# A nanobody against an anti-sigma factor

We start with a nanobody whose three binding loops rest against the helices of an anti-sigma factor from Pseudomonadota.

Here is the target sequence: MSKNAIALEVSQDEALVLFEWLAELDSNNSGPADGSAEQKVLWKLEGQLERLLVEPLESDYQQLVEEARRNVLATS

And here is the starting nanobody: QVQLQESGGGLVQPGGSLRLSCAASGSTSGIRIMGWYRQAPGKQREQVATITRSGEEDYADSVKGRFTISRDNAKNTVYLQMNSLKPEDTAVYYCNAVTYLPGGGGTESWGQGTQVTVSS

The predicted pose of the binder on its target:
Amino acid sequence: MSKNAIALEVSQDEALVLFEWLAELDSNNSGPADGSAEQKVLWKLEGQLERLLVEPLESDYQQLVEEARRNVLATS
Amino acid sequence: QVQLQESGGGLVQPGGSLRLSCAASGSTSGIRIMGWYRQAPGKQREQVATITRSGEEDYADSVKGRFTISRDNAKNTVYLQMNSLKPEDTAVYYCNAVTYLPGGGGTESWGQGTQVTVSS
Repeated sequence: MSKNAIALEVSQDEALVLFEWLAELDSNNSGPADGSAEQKVLWKLEGQLERLLVEPLESDYQQLVEEARRNVLATS
Repeated sequence: QVQLQESGGGLVQPGGSLRLSCAASGSTSGIRIMGWYRQAPGKQREQVATITRSGEEDYADSVKGRFTISRDNAKNTVYLQMNSLKPEDTAVYYCNAVTYLPGGGGTESWGQGTQVTVSS
């Protein structure tokens, strides 16, 4: 771990929306080029989300993501 | 759709070492997390170590400093190097893979397990 790490803060809902969007990028082959620095950084972010989030393993994951999207859009 | 095959288990004396391997086959392109879990007789299955596609590792407290997980993405294979083994490490060790797909969330696959026995 780098000694100069930067911590970012997002809500639970924001994390779920981000997680799903990153999965879409990967699935659609729309993310950064293979072997790029950008891909390496995004995969690191994905890995952290995968470790922290339990919702992707829940049977109602799709409903939880849709609720999260609504909550994020309602926040001003 | 993902098949996992463990190898490397066996009988070893306390203080000894073993290296477990787990190869994934089938629909492997969506695998994000691979890892090792263990279950001793009469106990619940517990996480031992996991590793993400980017190489981020997580360990149970009971194995930190003694076990090292590693992963070869090109071979879809995860390894567990177990050093300084203790009798309490005796268990069936299971390989696990988690696939994440958009809209569908996570799906787990499990191997059949490999026995590790640490006994004098």

The structures come from a model, and every effect on binding is predicted from them rather than measured. Numbering runs sequentially along each chain, with no antibody scheme.

In CDR1, the binder's R32 forms salt bridges with target D26, E46 and E50. From CDR2, R53 also pairs with target D26 and E46 and leans on W43. In CDR3, Y100 lies against target F19, E50 and P56, P102 covers target A23, E24 and S27, and the backbones of G103 and G106 hydrogen-bond to target E20 and P56, respectively.

## The three loops and their partners

Each mutant is built on, and compared with, the best so far, which we'll call the working design. The first, G103R+G104I, is predicted to boost binding. R103 keeps the backbone hydrogen bond to target E20, and I104, like the glycine, only grazes target Y61. These contacts don't explain the gain, though replacing two glycines may stiffen the loop. We keep both mutations.

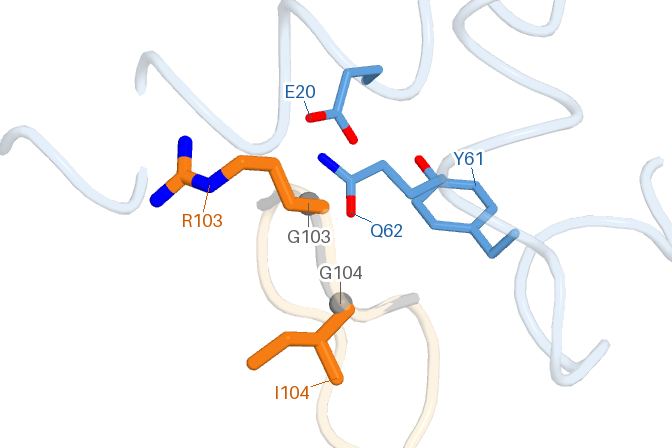
G103R+G104I, with old side chains in gray, new ones in orange, and target E20, Y61 and Q62 in blue. Only one of the repeated predictions is pictured each time, with dashes for its possible hydrogen bonds; the text counts only contacts that most of the models share.

I33L+R53L+I104L is far less likely to bind, by the model, and has no reliable placement. Previously, I33 touched target E50 and I104 made little contact. Leucine cannot reproduce R53's salt bridges, so lost charge is a plausible cause.

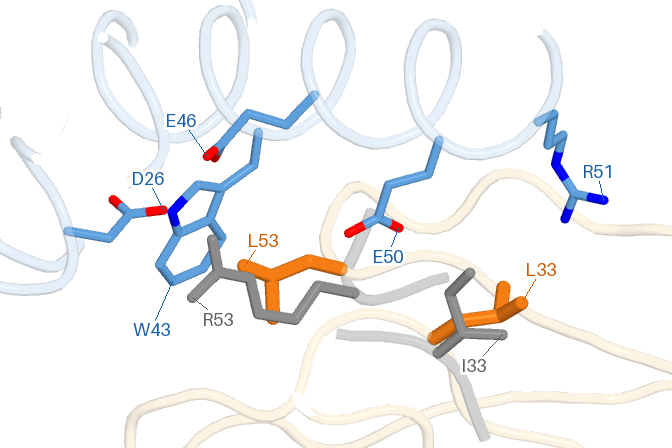
R53L and I33L near target D26, W43, E46 and E50.

R32H+I104Y+G106A is computed to be unfavorable. H32 hydrogen-bonds to target D26 and E50, but arginine's salt bridges are gone. Y104 stays marginal, while A106 adds contact with target L57. A shorter, mostly neutral histidine probably suits the acidic cluster less well.

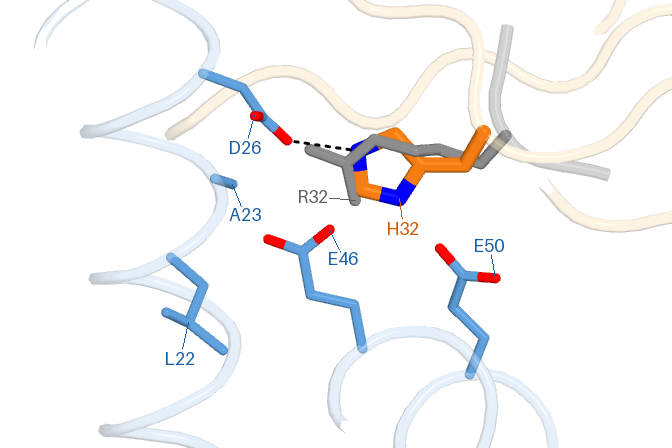
R32H among target D26, E46 and E50.

## CDR2 and the helix from W43 to R51

T52D+E56I+E57A is more likely to bind, by the model. T52 rested on target G47, whereas D52 forms a salt bridge with target R51. Binder position 56 gives up its own bridge to that arginine, and position 57 has no stable contact either way. The negative charge may be better placed at 52, though the mutations aren't separated. All three enter the working design.

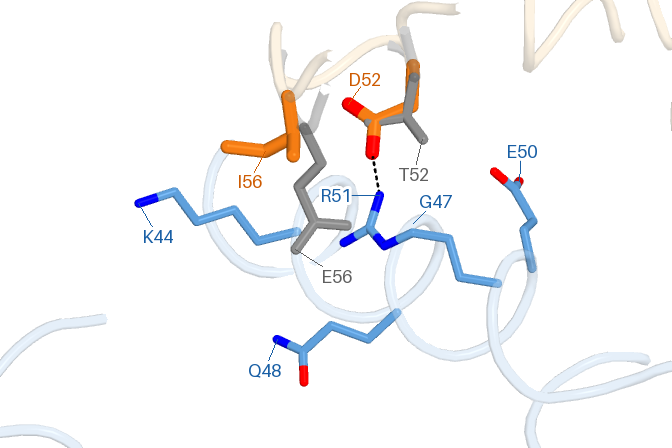
T52D and E56I beside target G47 and R51.

With R53K+S54V, binding is predicted to diminish sharply, and the model cannot settle on a complex. Lysine keeps the charge but may lack arginine's reach and broad hydrogen-bonding group for target D26 and E46. Valine might also crowd target W43 and K44, where S54 sat.

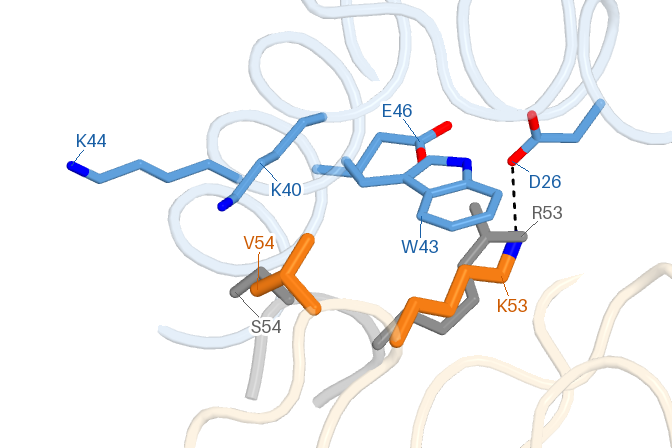
R53K+S54V with target D26, W43, K44 and E46.

## CDR3 and the acidic cluster

P102T+I104V is computed to be unfavorable. T102 gains a hydrogen bond to target E20 and still meets A23 and E24, but loses S27. V104 hardly reaches target Y61, and binder I56 now rests on target R51. Proline's shape and rigidity may be worth more than the new bond.

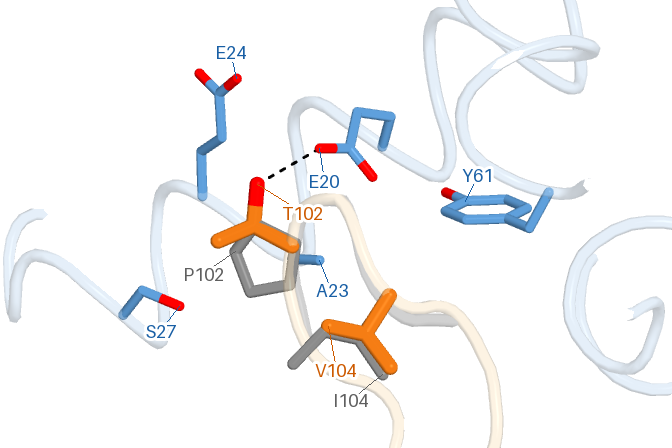
P102T+I104V near target E20, A23, E24, S27 and Y61.

By the model, R53Y+Y100R is much less likely to bind. There is no dependable structure, so consider what is removed: the arginine pairing with target D26 and E46, and a ring spanning target F19, E50, P56 and L57. That largely nonpolar patch seems a poor home for arginine.

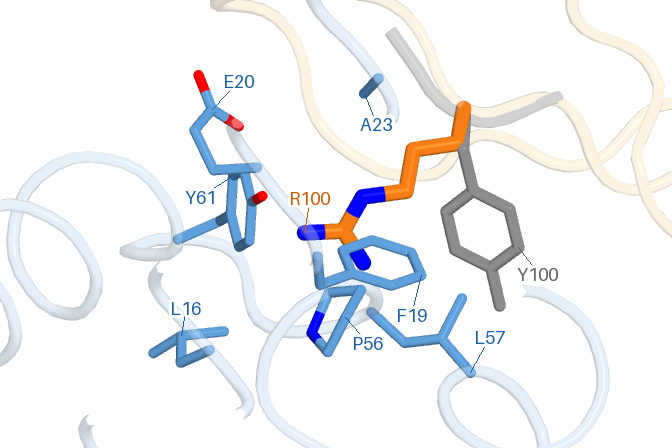
Y100R, laid onto the earlier design's pose, with target F19, P56 and L57.

R53M+P102D is predicted to diminish binding greatly, leaving the binder's position uncertain. Methionine has no charge to offer target D26 and E46, and aspartate replaces proline next to target E24. Both changes plausibly work against an acidic surface.

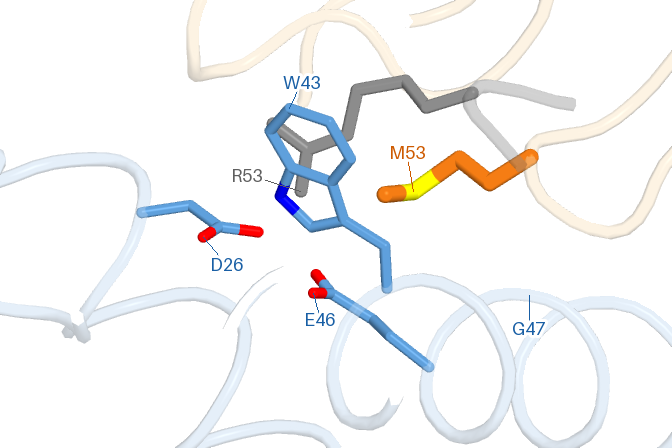
R53M beside target D26, W43 and E46.

R32K+G106W is computed to be strongly unfavorable. K32 keeps the salt bridges to target D26 and E46 but loses the one to E50. W106 lies against target F19 and E50, giving up the backbone bond to P56. Binder Y100 trades target P56 for E20, and R103 trades its backbone bond to target E20 for a salt bridge with E24. The bulky tryptophan appears to displace CDR3.

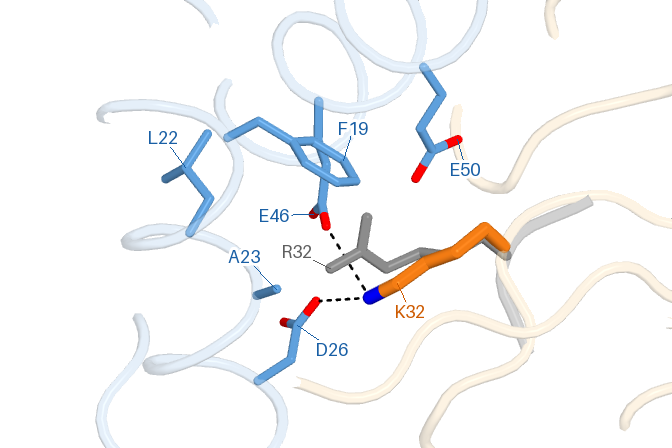
R32K with target D26, E46 and E50.

For R32K+R53G+Y100F, the model finds binding far less likely and offers no trustworthy arrangement. Phenylalanine preserves the ring that met target F19 and P56, so suspicion falls more on losing both arginines from the acidic cluster.

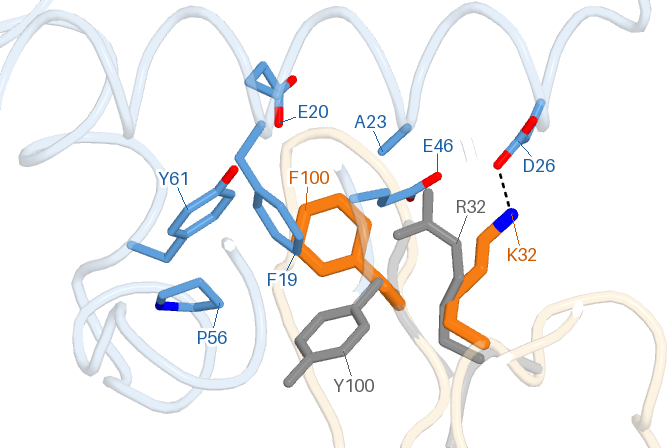
Y100F and R32K near target F19, D26, E46 and P56.

R53T+L101K+R103L is predicted to diminish binding severely, and its contacts can't be read with confidence. Beforehand, L101 only brushed target Y61, while R103 bonded to target E20 through its backbone and touched Q62. Losing R53's salt bridges again looks the likeliest problem.

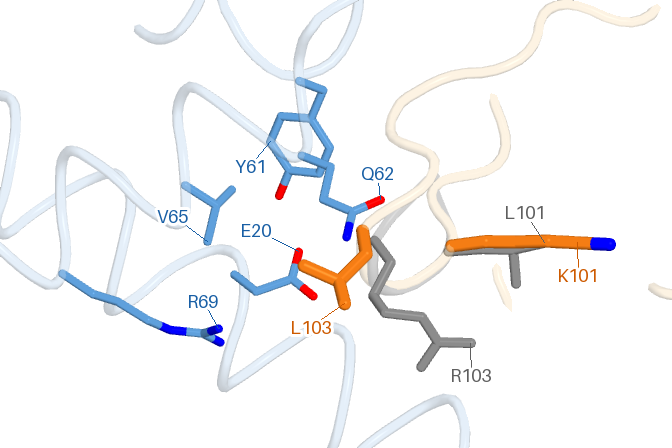
R103L and L101K beside target E20, Y61 and Q62.

S54K+Y100V+G106L is computed to be highly unfavorable, with no convincing bound structure even though R32 and R53 remain. Lysine could repel target K44, valine would cover less of the target's F19 patch than tyrosine, and leucine might disturb the backbone bond to target P56.

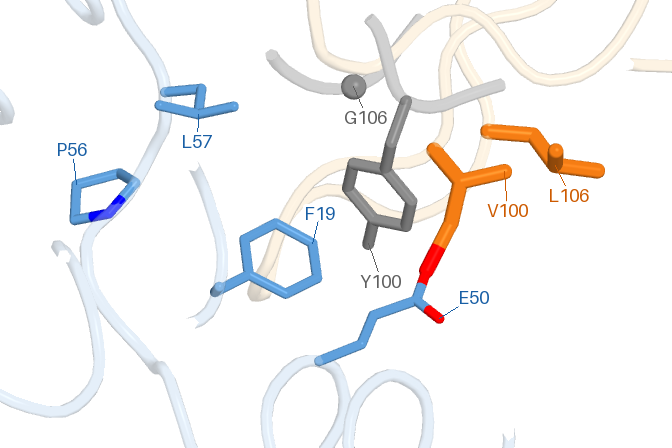
Y100V and G106L with target F19, E50, P56 and L57.

## The flanks around target R51 and E20

I56Y+R103A is predicted to boost binding. Where I56 scarcely reached target R51, Y56 lies against it, and aromatic rings generally suit arginine. A103 retains the contacts with target E20 and Q62. Elsewhere, R32 presses against target E46 and framework N73 meets target W43, although D52 now sits near the like-charged target E50. Better packing may explain the gain, and both mutations carry forward.

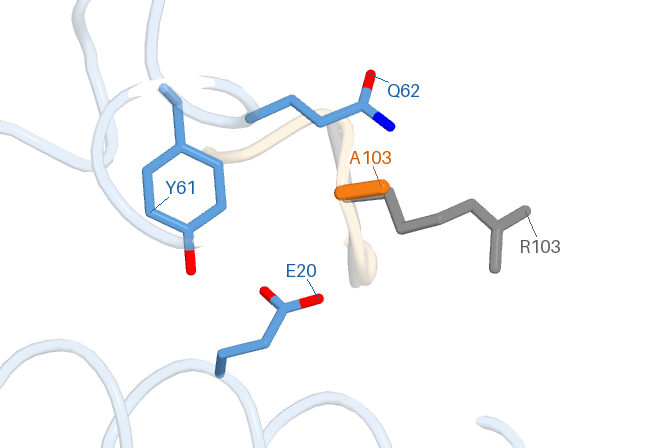
R103A near target E20, Y61 and Q62.

D52G+Y56K+P102A is much less likely to bind, by the model, which cannot place it reliably. Target R51 loses both its acidic partner and its aromatic neighbor, and would face a lysine instead. Alanine may also loosen the fit that proline had against target A23, E24 and S27.

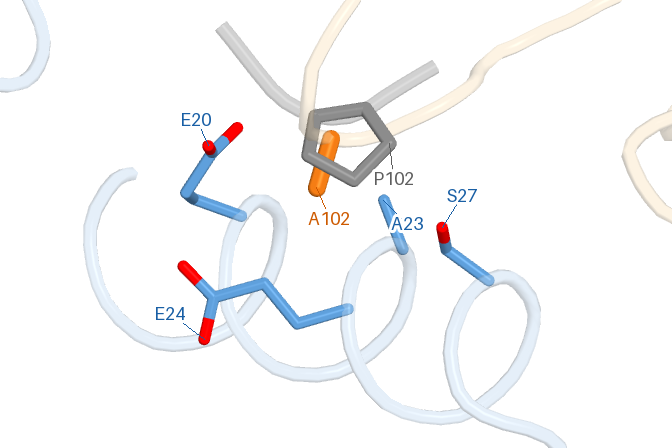
P102A, laid onto the earlier design's pose, with target A23, E24 and S27.

A103R+G106A+T107V is computed to be favorable and becomes the working design. A106 keeps the backbone bond to target P56 and adds contact with L57. Position 103 keeps the same partners, and 107 still has no steady one. Meanwhile I33 leaves target E50 and Y100 leaves target L57. Alanine's methyl may help, although G106A also appeared in the unfavorable mutant containing R32H.

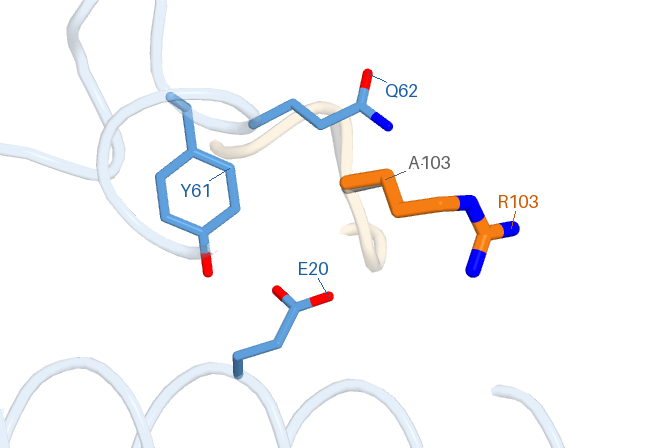
A103R beside target E20, Y61 and Q62.

## CDR1 and CDR2, from target D26 to R51

S29V+R53G+Y56P is predicted to diminish binding steeply, and no credible complex emerges. S29 only skimmed target D26, so the likelier costs are R53's salt bridges and the Y56 ring against target R51.

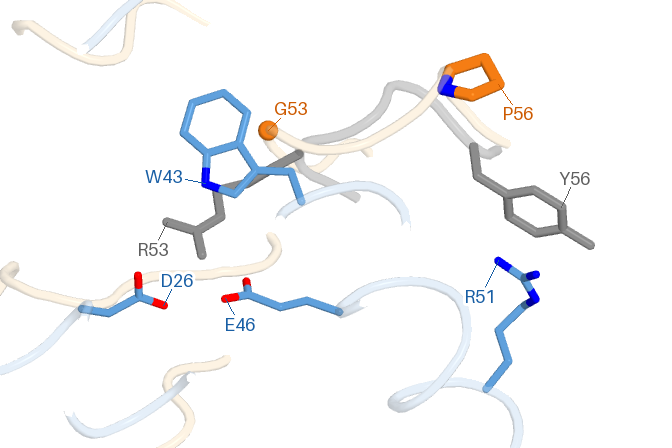
R53G and Y56P with target D26, W43, E46 and R51.

S29T+S54G+Y56L is computed to be roughly neutral, so the working design stands. T29 settles against target D26, while G54 loses most of serine's contact with target W43 and K44. L56 touches target R51 and adds a backbone hydrogen bond to it. Binder D58 gains a salt bridge to that arginine, and I33 regains target E50. Gains and losses may simply cancel.

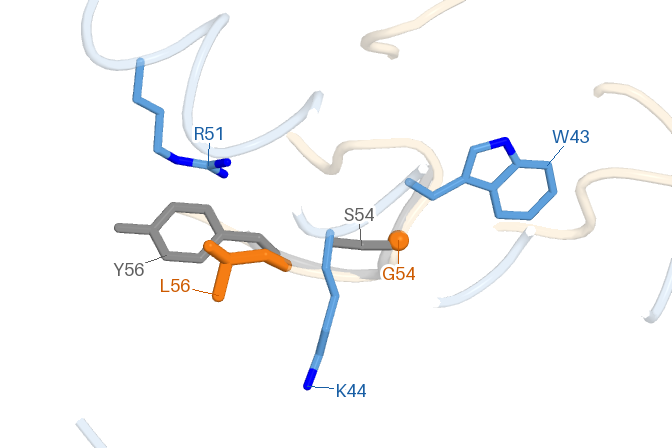
S54G and Y56L near target W43, K44 and R51.

## The whole interface

The best design overall carries T52D+E56Y+E57A+G103R+G104I+G106A+T107V and is, by the model, far more likely to bind than the start, with a confidently predicted interface.

Its sequence is: QVQLQESGGGLVQPGGSLRLSCAASGSTSGIRIMGWYRQAPGKQREQVATIDRSGYADYADSVKGRFTISRDNAKNTVYLQMNSLKPEDTAVYYCNAVTYLPRIGAVESWGQGTQVTVSS

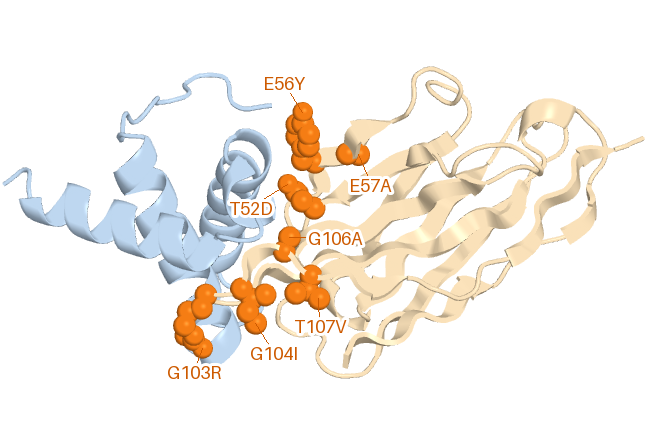
The final complex, with the target in pale blue, the binder in pale orange, and side chains that differ from the start as orange spheres.

So what does this target want? The predictions favor arginines at binder positions 32 and 53, facing the target's acidic cluster of D26, E46 and E50. Every mutant replacing either fares worse, even with lysine, though each also carries other mutations. Around target R51, they favor aspartate at binder position 52 and a side chain that packs well at 56, such as tyrosine or perhaps leucine. Binder position 54, beside target W43 and K44, seems best kept small.

In CDR3, they favor Y100 over target F19 and P56, proline at 102, and intact backbone hydrogen bonds from 103 and 106. Position 103 accepts arginine or alanine, while 106 appears to need something small. What the predictions suggest avoiding is bulk at 106, a nonaromatic residue at 100, like charges aimed at target E24, K44 or R51, and above all the loss of the arginines at the acidic cluster.